The starting design is a nanobody that rests its three binding loops on ribosome-binding factor A from a Clostridia bacterium.

Target: MPNIDRVNSELQKHISEIIMHELRDPRLCGILTVIEVRTTNDLSYARVHVSYYGDEDKRKAVFDALKSSVNYIRRLLKTRVLLRNIPTLQIVEDTSAEYSVRISKIIDEATKNLKDDENI

Starting design: DVQLVESGGGVVQPGGSLRLSCVASGYYINRLLVGWYRQAPGKEREKVAHILFGDRINYADSAKGRFTISRDESKNTVYLQMNSLRPEDTAAYYCRAINVLFPLSYWGQGTLVTVSS

Structure prediction before any mutation:
């Protein structure tokens, strides 16, 4: 039985991949990042902390779309992770300024120098 | 996997206009950082413009006032409207999309723009 830190890491990885590649709700826009996952010891519930970088007037619609997708995300997790129980997911909005600064920096670097970075 | 297809290039006289289109498939354009780049013969590829989330637009100095980047989410398409074209705008124009969280650049095949009398 993996410890809870390993469970949280596995869920964070797979939830991130699902949000990025599997969700088709047109309200989803901008950059969504899974900051952390905190799962109860009995694997009943997991809080999924998500930050959003994008138009502020679209934030509510983006999180409404993400919250409406939790049952679909959980269904996909059942086939992607090896756990005795896949927890019920709760989306928790993370609004930290540290995240916004970090994403802005990544965007600036990606658009600043075009030569060798374009082949990475 | 994101795929980008550019179109709208051609031959035009100085002072003319062209509208380039970049149609994306495999992902939603409103989740990507999208830009137009160009490469003239014998020169390095350079940024022309980029658009992020509709309200975060940036232009190279050579494009300001003449080119307009825009997005149509319903068609999953980014445009470059090029006005007042000059012979030095002659280049292959490329669309580039970046998924910041999956740090790969996706490039189109390019569309040729020739400005000549």
């Amino acid at each position: 039985m993996p410890n809870i830190d390993r469970v949280n890491s596995e869920l964070q990885k797979h939830i991130s991949e699902i949000i990025m590649h599997e969700l088709r709700d047109p309200r989803l826009c901008g950059i969504l990042t899974v900051i952390e996952v905190r799962t109860t010891n009995d694997l009943s519930y997991a809080r999924v902390h998500v930050s959003y970088y994008g138009d502020e007037d679209k934030r509510k619609a983006v999180f409404d779309a993400l919250k409406s997708s939790v049952n679909y995300i959980r269904r996909l997790l059942k086939t992607r992770v090896l756990l005795r129980n896949i927890p019920t997911l709760q989306i928790v909005e993370d609004t930290s300024a540290e995240y916004s600064v970090r994403i802005s920096k990544i965007i600036d670097e990606a658009t600043k120098n075009l030569k060798d970075d374009e082949n990475i | 996997d994101v795929q980008l297809v550019e179109s709208g290039g051609g031959v035009v006289q100085p002072g003319g206009s062209l509208r380039l289109s970049c149609v994306a498939s495999g992902y939603y354009i409103n989740r990507l950082l999208v830009g137009w780049y160009r490469q003239a013969p014998g020169k390095e590829r350079e940024k022309v413009a980029h658009i992020l989330f509709g309200d975060r637009i940036n232009y190279a100095d050579s494009a300001k006032g003449r080119f307009t980047i825009s997005r149509d989410e319903s068609k999953n398409t980014v445009y470059l409207q090029m006005n007042s074209l000059r012979p030095e705008d002659t280049a292959a124009y490329y669309c580039r999309a970046i998924n910041v969280l999956f740090p790969l650049s996706y490039w189109g095949q390019g569309t040729l723009v020739t400005v000549s009398s």

Numbering runs sequentially along each chain rather than by an antibody scheme. CDR1 lies along target M20 to G30, CDR2 meets target Y53 to D55, and CDR3 covers target M20, I31, I106 and I107. The framework reaches the target's tail around L114. All structures and outcomes here are computed predictions, untested by experiment.

## Candidate 1

Q: Binder Y28 and R31 hydrogen-bond to the target backbone at R24 and L23 respectively, and binder L52 touches target I107. What happens to predicted affinity with Y28L, R31D and L52Y?

A: It falls, and no reliable pose emerges. Aspartate cannot donate arginine's hydrogen bond, which is one possible cause.

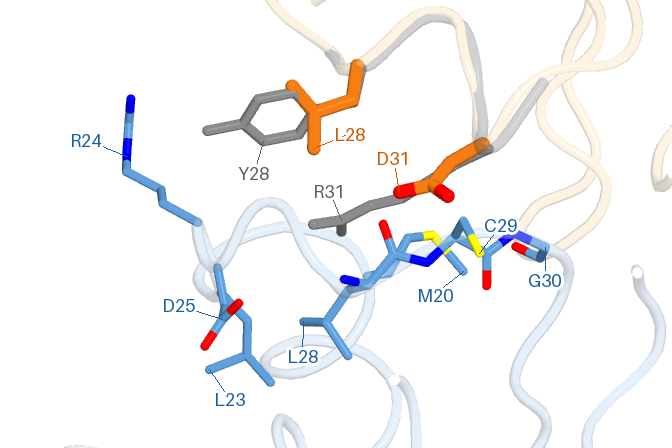
R31D and Y28L, overlaid on the earlier pose near target L23 and R24, with old side chains gray, new ones orange and target residues blue. Only one of the repeated predictions is pictured each time, with dashes for its possible hydrogen bonds; the discussion ignores those that don't recur across predictions.

## Candidate 2

Q: Binder F53 lies against target G30, I31, Y53 and G54, binder R56 grazes target Y53, and binder F102 touches target M20. Do F53W, R56Y and F102H damage predicted binding?

A: They do; binding suffers and the placement is uncertain. Tryptophan may crowd the target's glycines, though any of the three could be responsible.

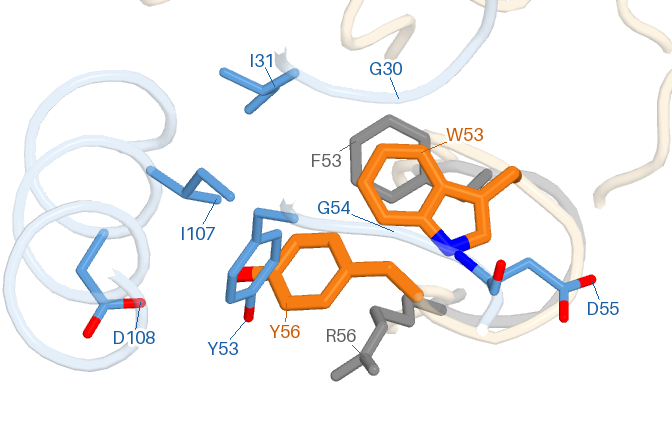
F53W and R56Y near target G30, Y53 and G54.

## Candidate 3

Q: Binder D55 sits near the target's own D55, binder L101 touches target M20 and I31, and binder F102 also meets M20. Would D55L, L101E and F102Y make a stronger or weaker candidate?

A: Weaker, the prediction suggests, with no dependable pose. Burying glutamate in a greasy patch may outweigh any relief of repulsion between the aspartates.

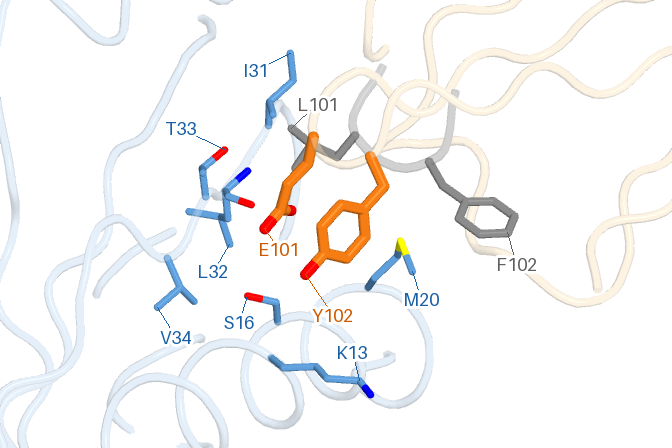
L101E and F102Y near target M20 and I31.

## Candidate 4

Q: Binder F53 covers target G30 and G54, binder R96 brushes the target's tail, and binder V100 nestles against target I31, I106 and I107. What is the predicted consequence of F53N, R96N and V100E?

A: Reduced binding and an unresolved pose. A charge among three isoleucines is a plausible culprit.

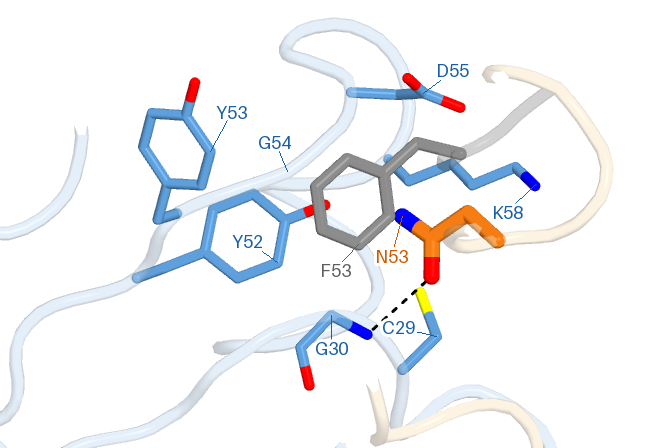
F53N near target G30, G54 and D55.

## Candidate 5

Q: Binder Y27 touches target M20 and hydrogen-bonds to its backbone, while binder F53 rests beside target G30. How does Y27W with F53R fare against the running best, still the starting design?

A: It is predicted to fare worse, with no clear placement. Tryptophan lacks tyrosine's hydroxyl, and arginine may be too long for its site.

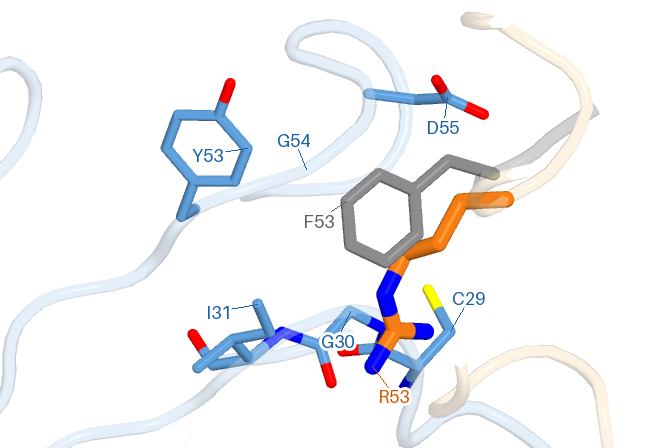
F53R, overlaid on the earlier pose near target G30 and D55.

## Candidate 6

Q: Binder F53 spans target G30, I31, Y53 and G54. What happens to predicted affinity with F53S alone?

A: It rises sharply, and this becomes the running best. Serine hydrogen-bonds to target D55. Binder L52 shifts from target I107 to I31 and Y53, while binder L33 picks up I107. Removing the ring probably lets the loop settle closer.

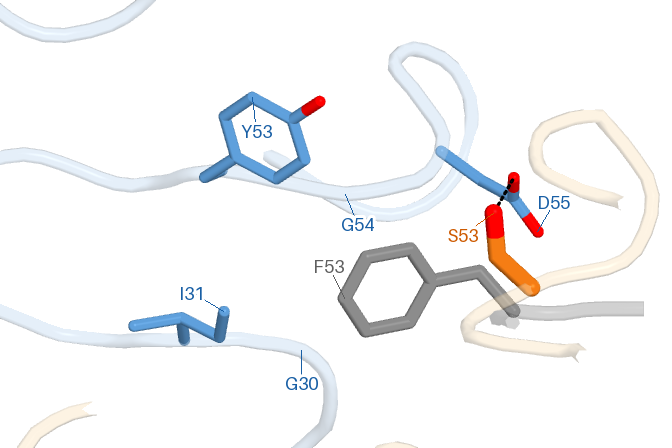
F53S near target G30, Y53 and D55.

## Candidate 7

Q: Binder L101 now leans on target I31 and T33. Does L101G damage predicted binding?

A: It does; binding suffers. Glycine only skims target M20, binder N99 loses its contact with M20, and binder R31 loses a hydrogen bond to target I19's backbone. Leucine seems to fill space and steady its neighbours.

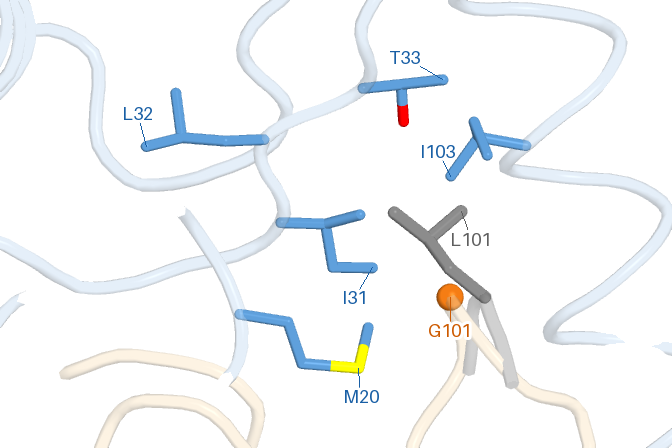
L101G near target M20, I31 and T33.

## Candidate 8

Q: Binder L33 touches target I107 and T111, and binder D55 makes a backbone hydrogen bond with target D55 despite their like charges. Would L33Y with D55N be stronger or weaker?

A: Much weaker, by prediction, and without a trustworthy pose. Tyrosine may be too large against the target helix, but its effect cannot be separated from asparagine's.

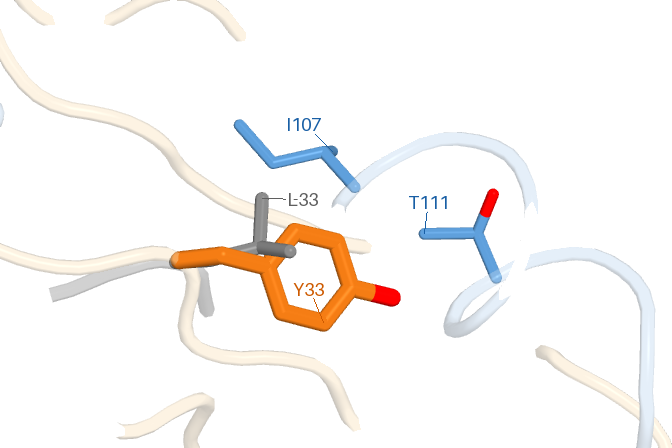
L33Y near target I107 and T111.

## Candidate 9

Q: Binder L32 has no lasting target contact, and binder N99 touches target M20. What is the predicted consequence of L32F with N99D?

A: Enhanced binding, and both replacements carry forward. F32 reaches target M20, while D99 keeps that contact and hydrogen-bonds to target H21. Binder Y27 and N30 add hydrogen bonds to the target backbone at L23 and L28. An aromatic ring suits methionine and a carboxylate suits histidine, so either may contribute.

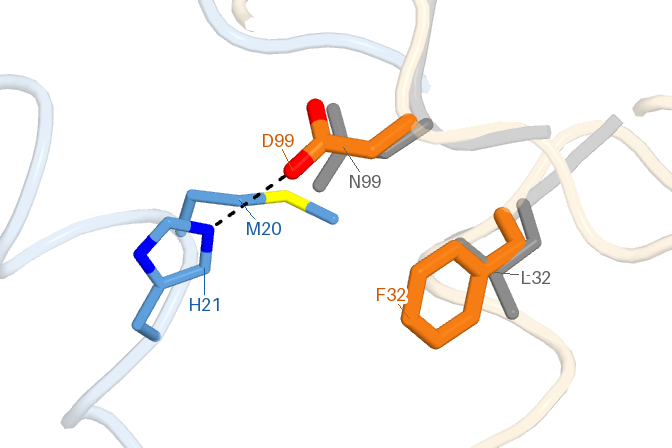
N99D and L32F near target M20 and H21.

## Candidate 10

Q: Binder R31 hydrogen-bonds to the backbone of target I19 and L23, binder L33 meets target I107 and T111, and binder F102 covers target S16, E17, M20 and H21. How does the combination of R31D, L33I and F102H compare with the running best?

A: It is predicted to fare far worse, and cannot be placed reliably. Losing arginine's hydrogen bonds may matter, although all three replacements disturb established contacts.

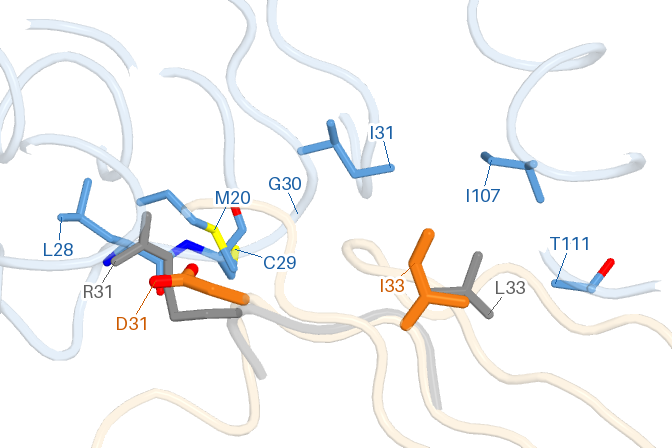
R31D and L33I, overlaid on the earlier pose near target M20, L28 and I107.

## Candidate 11

Q: Besides its hydrogen bonds, binder R31 touches target M20 and L28, while binder G54 bonds through its backbone to target D55. What happens to predicted affinity with R31F and G54M?

A: It falls steeply, leaving the pose in doubt. Phenylalanine cannot donate to backbone carbonyls, and methionine may crowd the CDR2 turn.

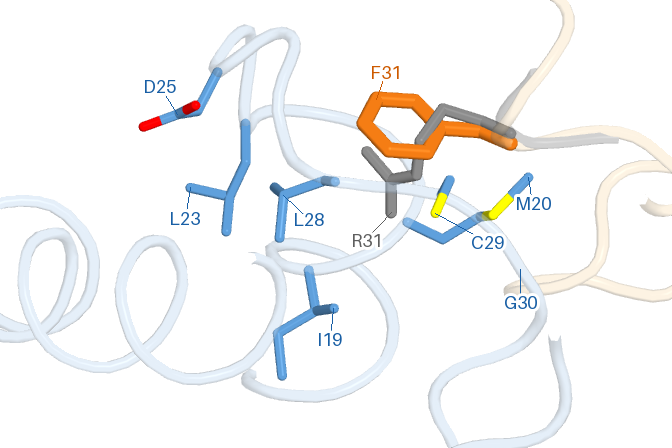
R31F, overlaid on the earlier pose near target I19, M20 and L23.

## Candidate 12

Q: Binder Y28 rests on target R24 and hydrogen-bonds to its backbone, and binder L33 touches target I107 and T111. Do Y28F and L33D damage predicted binding?

A: They do, severely, and no convincing pose remains. Putting a charge against the hydrophobic helix face seems a likelier cause than removing a hydroxyl.

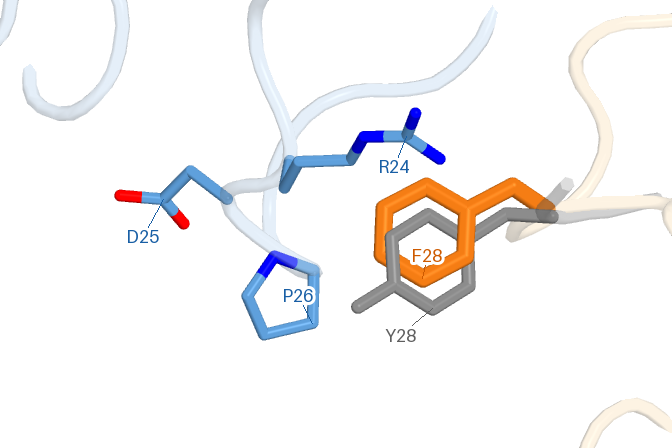
Y28F near target R24, D25 and P26.

## Candidate 13

Q: Binder Y28 contacts target R24, binder L52 touches target G30, I31 and Y53, and binder R56 hydrogen-bonds to target Y53 and G54. Would Y28S, L52W and R56P make a stronger or weaker candidate?

A: Much weaker, the prediction indicates, with no settled placement. Tryptophan could overfill leucine's site, or proline could distort CDR2.

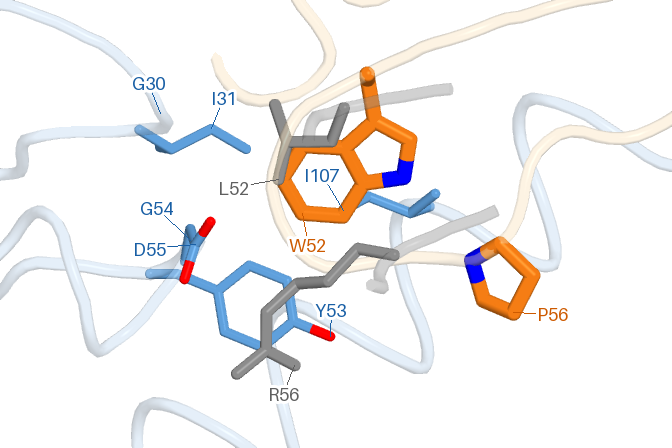
L52W and R56P near target I31, Y53 and G54.

## Candidate 14

Q: Binder S53 hydrogen-bonds to target D55, and binder F102 lies across target S16, E17, M20 and H21. What is the predicted consequence of S53K with F102L?

A: Greatly reduced binding and an uncertain pose. Lysine may not fit where serine does, and leucine offers less surface than phenylalanine.

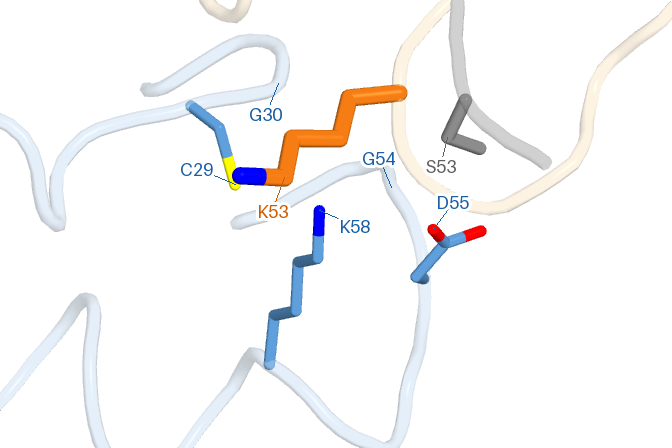
S53K, overlaid on the earlier pose near target D55 and K58.

## Candidate 15

Q: Binder Y28 hydrogen-bonds to target R24, binder G54 to target D55, and binder R56 to target Y53 and G54. How does the combination of Y28P, G54A and R56H compare with the running best?

A: It is predicted to fare better, and all three carry forward. H56 lies against target Y53 and G54 and hydrogen-bonds to target D55, while A54 keeps its backbone bond. P28 hardly reaches target R24, binder E73 loses its salt bridge to target K58, and binder D55 nears the like-charged target D57. Proline and alanine might stiffen their loops, but the contacts alone do not explain the gain.

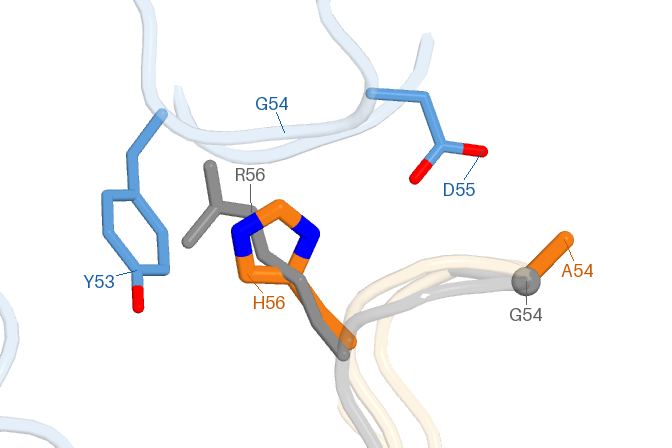
R56H and G54A near target Y53, G54 and D55.

## Candidate 16

Q: Binder F102 still covers target S16, E17, M20 and H21. What happens to predicted affinity with F102L alone?

A: It falls. Leucine just grazes target H21, binder D99 loses its hydrogen bond there, and binder L104 leaves target E118. The broad ring probably holds CDR3 against this helix.

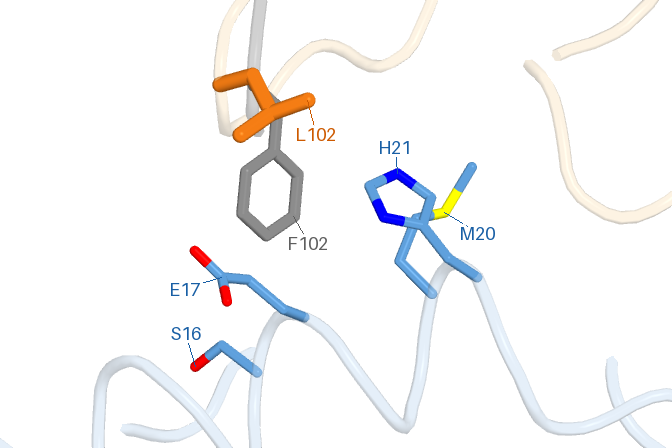
F102L near target S16, E17, M20 and H21.

## Candidate 17

Q: Binder S53 still hydrogen-bonds to target D55. Does S53R damage predicted binding?

A: It does, badly, and no credible pose is found. Arginine could in principle pair with aspartate, but the site appears too tight for it, with the positive target K58 also nearby.

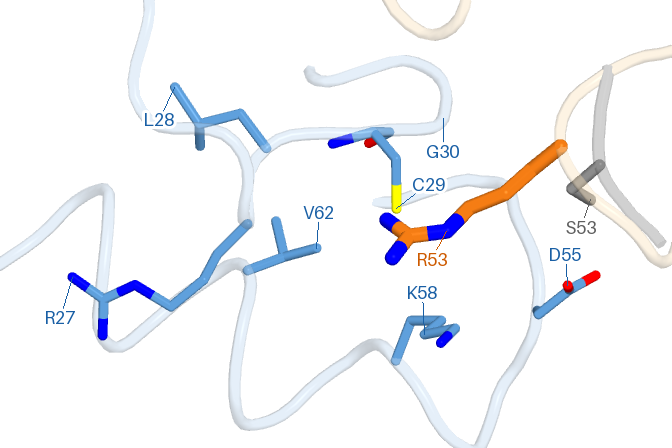
S53R, overlaid on the earlier pose near target G30, D55 and K58.

## What the predictions favor

The best design is candidate 15, which carries Y28P, L32F, F53S, G54A, R56H and N99D. It is predicted to bind far better than the start, with a confidently modelled interface.

Final design: DVQLVESGGGVVQPGGSLRLSCVASGYPINRFLVGWYRQAPGKEREKVAHILSADHINYADSAKGRFTISRDESKNTVYLQMNSLRPEDTAAYYCRAIDVLFPLSYWGQGTLVTVSS

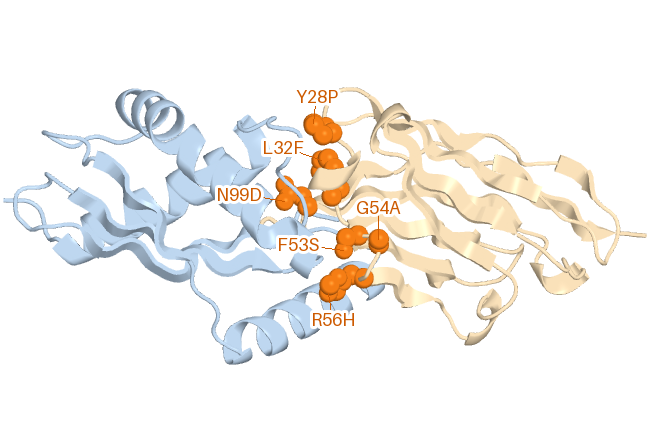
The final complex, with the target pale blue, the binder pale orange and side chains that differ from the start as orange spheres.

The predictions favor hydrophobic cover for target M20, I31 and the I106 to T111 helix face, supplied by binder F32, L33, V100, L101 and F102. Single replacements support keeping leucine's bulk at binder 101 and the ring at 102. Beside target D55, they favor a small hydrogen-bonding serine at binder 53 over phenylalanine or arginine.

Evidence from grouped replacements is less direct. It favors binder Y27 and R31 as donors to the target backbone from I19 to L23, D99 as a partner for target H21, and a compact L52 against target I31 and Y53. Binder 28 can do without its ring. Avoid long or bulky side chains at binder 53, and be wary of bulk at 33 and 52 or acidic residues at 31, 33, 100 and 101.